Substitutions in a nanobody against ribosomal protein bL21

The target is the bacterial large ribosomal subunit protein bL21.

Target sequence: MYAIIETGGKQLKVEEGQSIYVEKVDAADGENVTFDKVLVVGGDETKVGAPYVDGATVTASVDKQGRQQKITVFKYKPKKNYKRKQGHRQPYTKLTVDKINA

Starting nanobody, numbered sequentially rather than by an antibody scheme: EVQLLESGGGEVQPGGSLRLSCAASGFTDNDGSSSWYRQAPGKQREWVSTITDTGYTSYAESVKGRFTISRDNAKNTLYLQMSSLRAEDTAVYYCARDDDDPPPELYSPAEQVWGQGTLVTVKP

Here is the predicted structure of the unmutated complex.
């Protein structure tokens, strides 16, 4: 059984037991986080929301808080339209998906 | 190169117990989450249990109360203590571990390294 959730303006497919990375959530390690914007619940019978599946949630636990490795992208190309990469370590939260409630 | 090697599989009677081991090599520390998965013949792989680097444990409902995940950081080894085994627990068991290195794009699953699997057969 899987779910597709919407969080942070992104869609993310999750399964129970899976670790996922999201932008920092202000929560303690081991604290529960609930996602209530569930677009799809898949399994033996697939439920598709319009836009969200009513009553469906995904519960996750905070594994830890961290920061991404700084990406130093130095470009010596002469093009002025090159895209700036991340200039600092972005905070993230690692979560373990505990339960898909459908 | 990082590698995971499962062992401890075999045949067991219903109601019996078995302890699986997963030896990790090439990892510098146990900084990632470690998991057990299983795949029965003709079925999709399913999650069994996870232990995080901080010691938080979680279990699939089908094994909760019967299986215990643990690890020995000094030996860099993950364990799954299985008890009250049932025919439905017959599967190839895989260990998996992430290296705790988030990808550049967040809102994504952790990448995992997988072992080759060890077979557990619970005789009917």
């Amino acid at each position: 059984m899987y779910a597709i959730i919407e969080t942070g303006g992104k869609q993310l497919k999750v399964e129970e037991g899976q670790s996922i990375y999201v932008e920092k959530v202000d929560a303690a390690d081991g604290e529960n986080v609930t996602f209530d914007k569930v677009l799809v619940v898949g399994g033996d019978e697939t439920k598709v929301g319009a836009p969200y599946v009513d009553g469906a949630t995904v519960t996750a636990s905070v594994d830890k808080q961290g920061r991404q490795q700084k990406i130093t992208v130095f470009k010596y190309k002469p093009k002025k339209n090159y895209k700036r990469k991340q200039g600092h370590r972005q905070p993230y939260t690692k979560l373990t998906v505990d339960k898909i409630n459908a | 190169e990082v590698q995971l090697l499962e062992s401890g599989g075999g045949e067991v009677q219903p109601g019996g117990s078995l302890r699986l081991s997963c030896a990790a090599s090439g990892f510098t520390d146990n900084d990632g989450s470690s998991s057990w998965y299983r795949q029965a013949p003709g079925k999709q792989r399913e999650w069994v249990s996870t232990i995080t680097d901080t010691g938080y444990t979680s279990y699939a409902e089908s094994v909760k109360g019967r299986f215990t995940i643990s690890r020995d950081n000094a030996k860099n080894t993950l364990y799954l203590q299985m008890s009250s085994l049932r025919a439905e627990d017959t599967a190839v068991y895989y260990c998996a571990r992430d290296d705790d290195d988030p990808p550049p794009e967040l809102y994504s699953p952790a990448e995992q390294v997988w072992g080759q699997g060890t077979l557990v057969t619970v005789k009917p």

All structures and outcomes here are computed: a prediction, not an assay, decides each result.

1. Is P104V predicted to hurt binding? Result: No, predicted binding is essentially unchanged. In the binder's CDR3, P104 hydrogen-bonds to target Q68 through its backbone. Valine keeps that bond and adds packing against target Y82, to no evident benefit. A contact made by the backbone plausibly leaves some freedom in the side chain. The starting design remains the baseline.

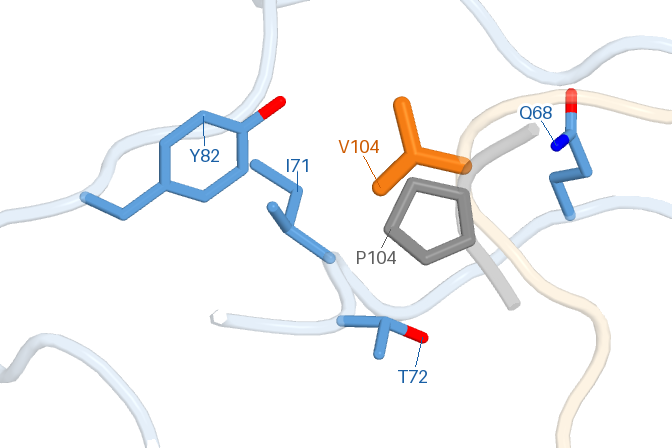
P104V beside target Q68, I71, T72 and Y82, with the old side chain gray, the new one orange and target residues blue. Each close-up shows one of several predicted models, with close polar atoms joined by dashes; the discussion ignores those that don't recur across predictions.

2. How does the mutant with S34M, P104V, S108Y and A110V stack up against the baseline? Result: Roughly level in predicted binding. In CDR3, V110 keeps alanine's contacts with target S19 and Y21 and also reaches I20. However, binder position 108 loses its backbone hydrogen bond to target Y21, and the bulky tyrosine only grazes the surface. Binder V104 still bonds to target Q68, while position 34 has no lasting contact either way. Gains and losses may cancel, and nothing is carried forward.

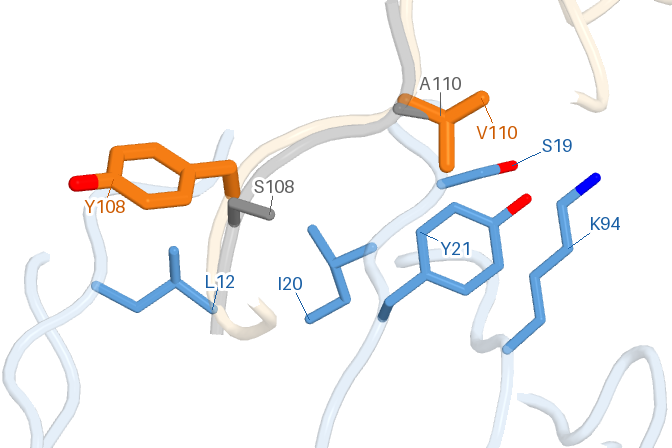
A110V and S108Y with target L12, S19, I20, Y21 and K94.

3. Is the D98E mutant expected to bind the target worse? Result: No, about equally in the prediction. Binder D98, in CDR3, forms a salt bridge with target K94. The longer glutamate preserves it and adds a hydrogen bond to target S19, while binder S33 loses its bond to target D63. Either acid seems able to serve the lysine. The baseline keeps aspartate.

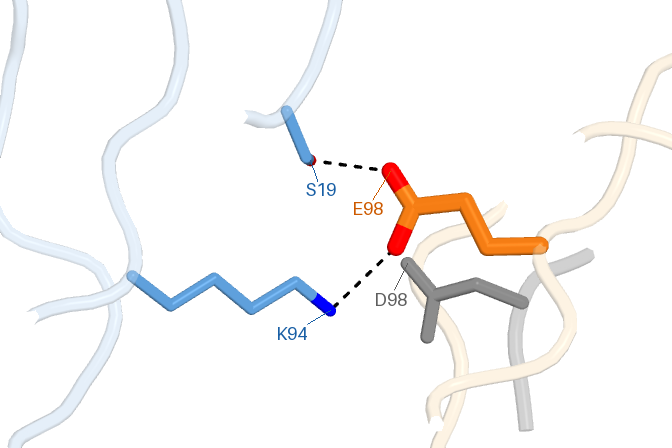
D98E with target S19 and K94.

4. Are L106I, Y107R and S108P together likely to improve, impair or maintain binding? Result: They are predicted to impair it severely. In the baseline, binder L106 rests against target V22, E23, Q68 and Y92, and binder Y107 against target T7, G8, K10, V22 and E23. The backbones of binder residues 107 and 108 both pair with target Y21. The mutant cannot be placed reliably, so its contacts are unknown. Arginine removes a broad aromatic surface, and proline may disrupt the strand-like pairing, but no substitution is tested alone. All are dropped.

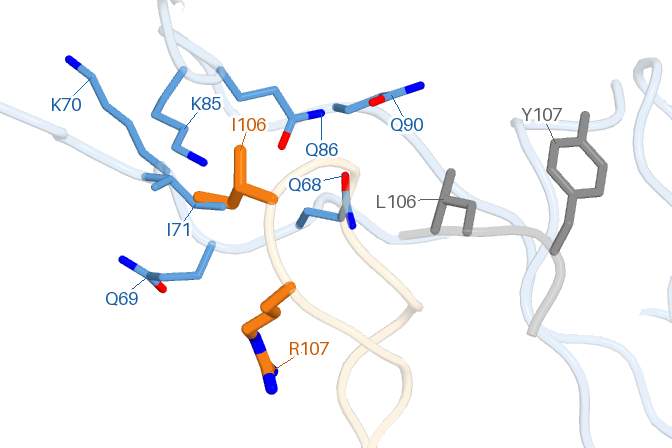
L106I and Y107R laid onto the baseline's pose, with target Q68, Q69, K70, I71 and Q90.

5. Does P109V hurt the binder's predicted binding? Result: No, it is predicted to help. Both proline and valine at this CDR3 position lie against target Q18, so the contacts alone do not explain the gain. Its neighbors on either side pair with the backbone of target Y21 and S19, and a β-branched valine may suit that extended shape better than proline does. P109V enters the baseline.

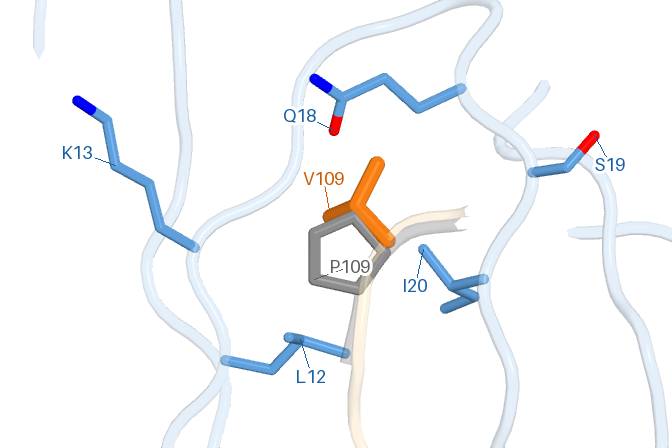
P109V with target L12, K13, Q18, S19 and I20.

6. How does the mutant with T54G, P104V and A110V compare with the baseline? Result: Predicted binding is roughly level. Binder V110 again adds packing on target I20, and binder V104 keeps the backbone bond to target Q68. In CDR2, glycine gives up threonine's faint contact with target D63. Neighboring binder D53 loses both its salt bridge to target K64 and its unfavorable closeness to target D63, changes that may offset each other. The baseline stays as it is.

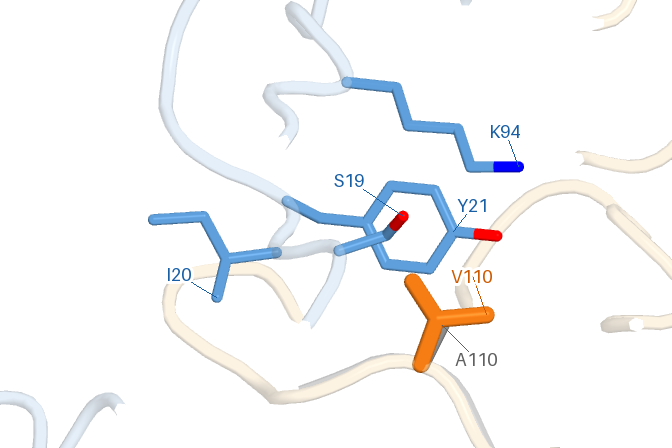
A110V with target S19, I20, Y21 and K94.

7. Is the mutant with Y56H and D98W going to bind worse? Result: Yes, it is predicted to bind far worse. Tryptophan at binder position 98 lies against target Q18 and S19 but cannot form the salt bridge to K94. In CDR2, histidine keeps tyrosine's contact with target G30 but loses the packing and hydrogen bond to D29. Since glutamate is tolerated at 98, losing the charge is a plausible cause, although Y56H may share the blame. Neither is kept.

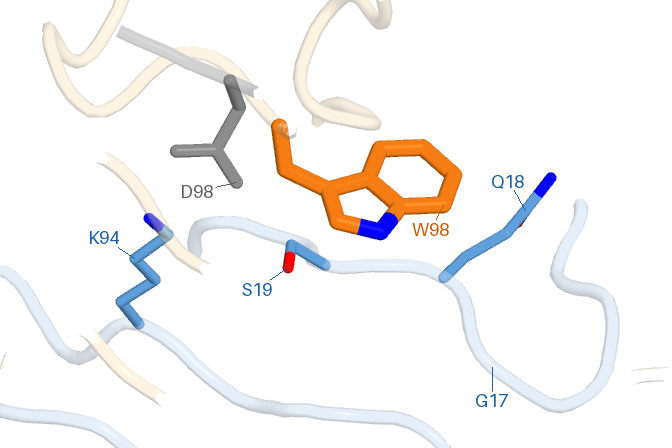
D98W with target G17, Q18, S19 and K94.

8. Should T54K with E105P improve, impair or maintain binding? Result: The pair is predicted to improve it. In CDR2, threonine only brushes target D63, whereas lysine forms a salt bridge with target D29; meanwhile binder D53 loses its bridge to target K64. In CDR3, position 105 touches the target only lightly before and after, but binder D100 and P104 now pack against target Y21. Proline may help shape the loop around that ring. Either substitution could account for the gain, and both join the baseline.

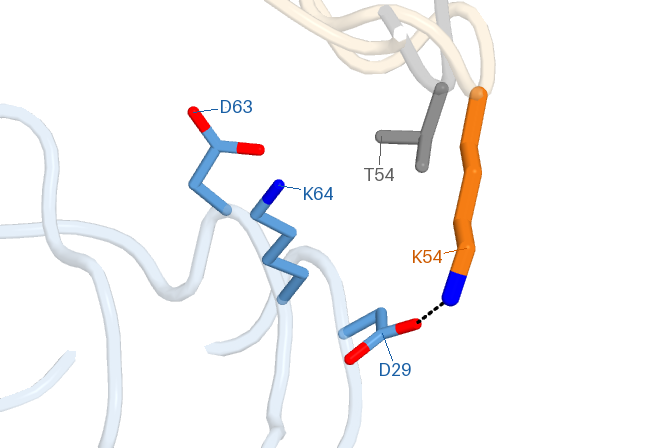
T54K with target D29, D63 and K64.

9. Do S58D, P103T and V109G hurt binding? Result: Yes, predicted binding falls sharply. In the baseline, binder S58 in CDR2 hydrogen-bonds to target D98, binder P103 sits against target Y21, Q69 and Y92, and binder V109 meets target Q18. No trustworthy arrangement emerges for the mutant. An aspartate facing target D98 could be repelled, threonine could loosen the loop, and glycine removes a packing side chain while adding flexibility. These effects cannot be separated, and the baseline is unchanged.

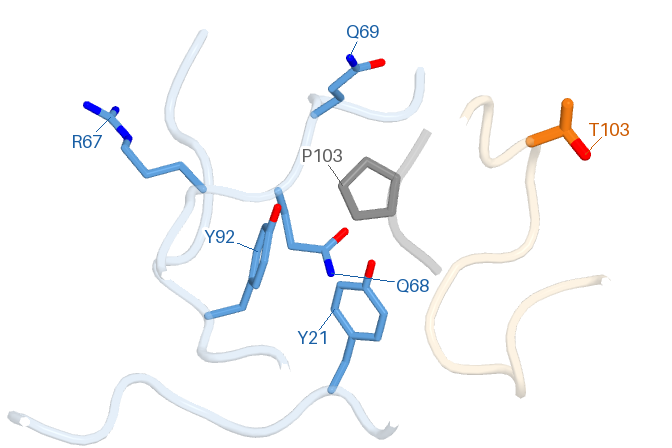
P103T laid onto the baseline's pose, with target Y21, R67, Q68, Q69 and Y92.

10. How does S108T stack up against the baseline? Result: About even in modelled binding. Threonine keeps serine's backbone hydrogen bond with target Y21, the bond missing from the tyrosine-bearing mutant 2. A small side chain seems compatible with this pairing, and the extra methyl group brings no clear advantage. The substitution is not adopted here.

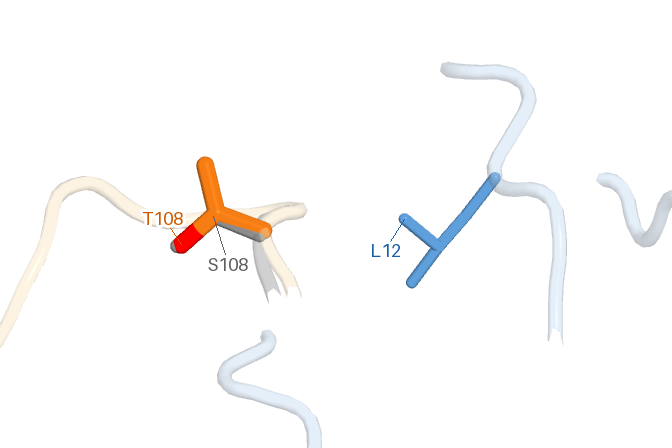
S108T with target L12.

11. Is the mutant with T50L, Y56H, S58Y and D98Y expected to bind worse? Result: Yes, far worse by prediction. In the baseline's CDR2, T50 packs against target T96, Y56 against target D29 and G30, and S58 bonds to target D98. The binder's own D98 engages target S19 and K94. The mutant's placement is too uncertain to read contacts from. Like mutant 7, it combines Y56H with an aromatic in place of the acid, and the larger residues at 50 and 58 may add crowding. None is retained.

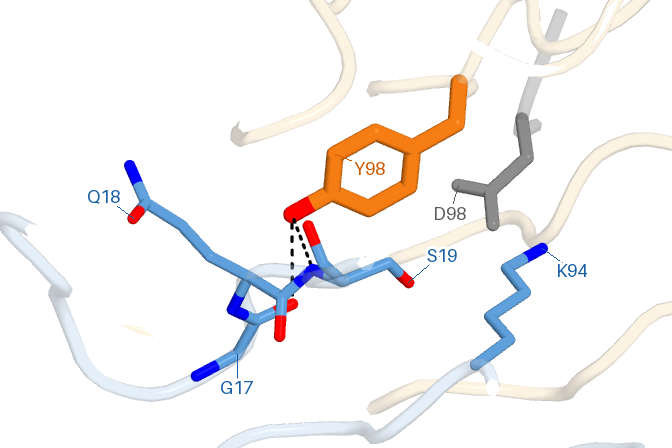
D98Y with target G17, Q18, S19 and K94.

12. Are P103R, P104V and A110V likely to improve, impair or maintain binding? Result: The prediction is an improvement. Binder R103 gives up proline's packing on target Y21, Q69 and Y92 and makes a backbone hydrogen bond to Q68. Binder V104 now covers target Y21, Q68 and Y92, while binder V110 extends its packing from target S19 to I20 and Y21. Both valines appear without net gain in mutants 2 and 6, so the benefit may depend on R103 or on the loop now containing P105. All three enter the baseline.

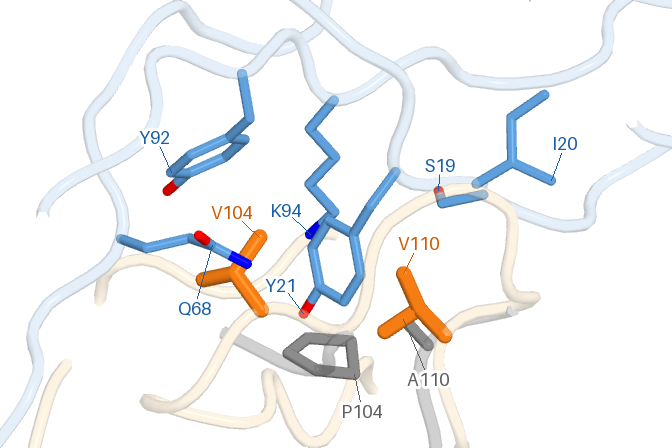
A110V and P104V with target S19, I20, Y21, Q68 and Y92.

13. Does S33T hurt binding? Result: No, computed binding is essentially unchanged. This CDR1 residue hydrogen-bonds to target D63 as either serine or threonine, consistent with their shared hydroxyl group. Contacts appear elsewhere, including a restored salt bridge from binder D53 to target K64, but bring no clear benefit. The baseline keeps serine.

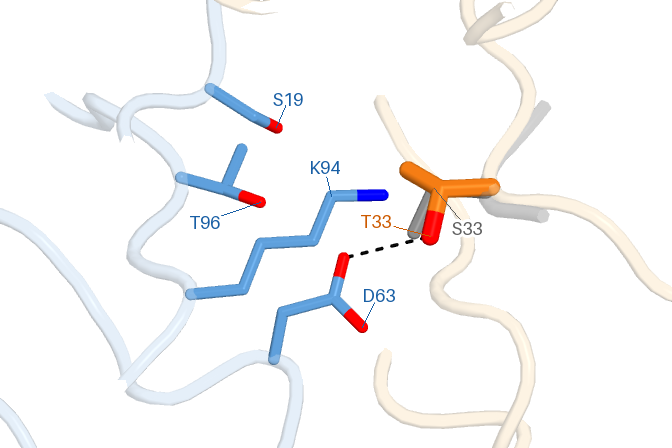
S33T with target S19, D63, K94 and T96.

14. How does the mutant with T28P, S33T, S108T and Q112K compare with the baseline? Result: Ahead of it in predicted binding. In CDR1, position 28 has no stable target contact before or after, and T33 loses the hydrogen bond to target D63. In CDR3, T108 keeps the pairing with target Y21, and K112, like the glutamine before it, only skims the surface near target G17. Binder D53 regains its bridge to target K64, but that also happens in mutant 13 without a gain. The contacts do not explain this result, though proline might stiffen CDR1. All four substitutions are carried forward.

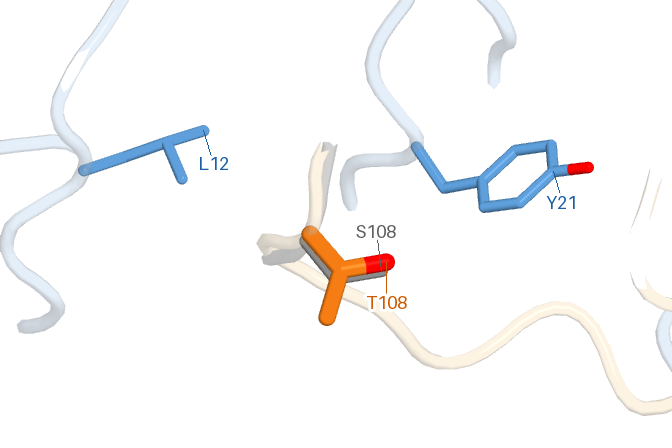
S108T with target L12 and Y21.

15. Is the K54G mutant going to bind worse? Result: No, it is predicted to bind about equally. Glycine removes the CDR2 lysine's packing and salt bridge with target D29. Binder E61 also loses its bridge to target K99, while binder K112 gains a hydrogen bond to the backbone of target G17. The D29 bridge thus appears dispensable in this setting, a reason not to credit it alone for mutant 8. The baseline retains lysine.

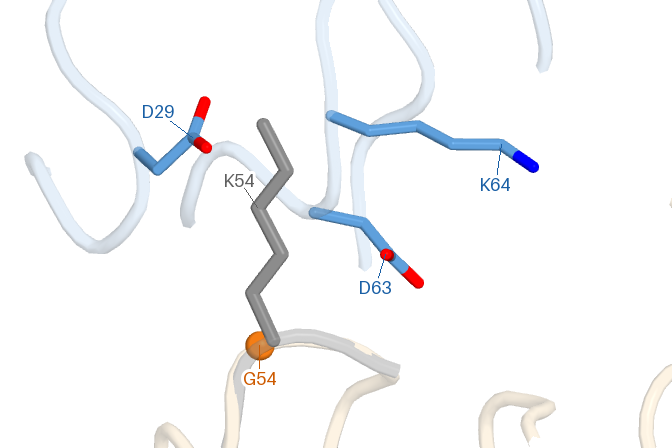
K54G with target D29, D63 and K64.

16. Should D53S, R103D, V104P and E111P improve, impair or maintain binding? Result: They are predicted to impair it. Binder position 53 loses its salt bridge to target K64, although binder D100 picks one up. D103 contacts target Q69 more closely than arginine does. P104 keeps the backbone bond to target Q68 but no longer packs against it, and binder P105 loses its packing on target Y21. Binder position 111 makes no lasting contact either way. Thinner CDR3 packing may contribute, but no single cause is isolated. The baseline stands.

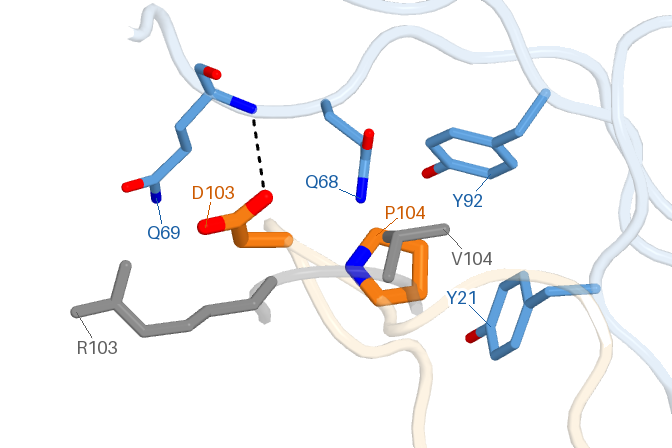
V104P and R103D with target Y21, Q68, Q69 and Y92.

The best design is mutant 14, which has a confidently modelled interface and is predicted to bind far better than the start. It carries T28P, S33T, T54K, P103R, P104V, E105P, S108T, P109V, A110V and Q112K.

Final sequence: EVQLLESGGGEVQPGGSLRLSCAASGFPDNDGTSSWYRQAPGKQREWVSTITDKGYTSYAESVKGRFTISRDNAKNTLYLQMSSLRAEDTAVYYCARDDDDPRVPLYTVVEKVWGQGTLVTVKP

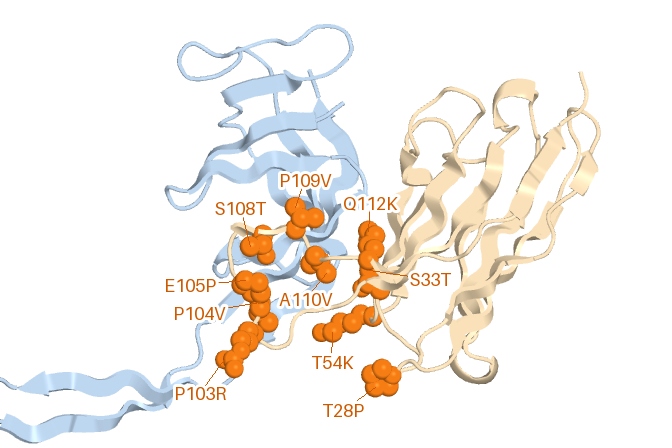
The whole final complex, with the target pale blue, the binder pale orange and side chains that differ from the start as orange spheres.

Against this target, the predictions favor a CDR3 that pairs backbone to backbone with target S19 and Y21, through binder positions 107, 108 and 110. The favored stretch has a broadly packing tyrosine at 107, a small serine or threonine at 108, and valine at 109, the only substitution shown to help alone. Valines at binder 104 and 110 and proline at 105 put compact nonpolar groups around target Y21, though their gains come only in combinations.

The predictions also favor an acid at binder 98 facing target K94, and a CDR2 that keeps T50, Y56 and S58 against target T96, D29 and D98, respectively. Binder position 54 is more forgiving, and 33 accepts either small hydroxyl residue. The changes to avoid, all judged from combined mutants, are an aromatic at binder 98 together with Y56H, an acid or a bulky ring at 58, loss of the aromatic at 107, and proline at 108 or glycine at 109 within the pairing stretch.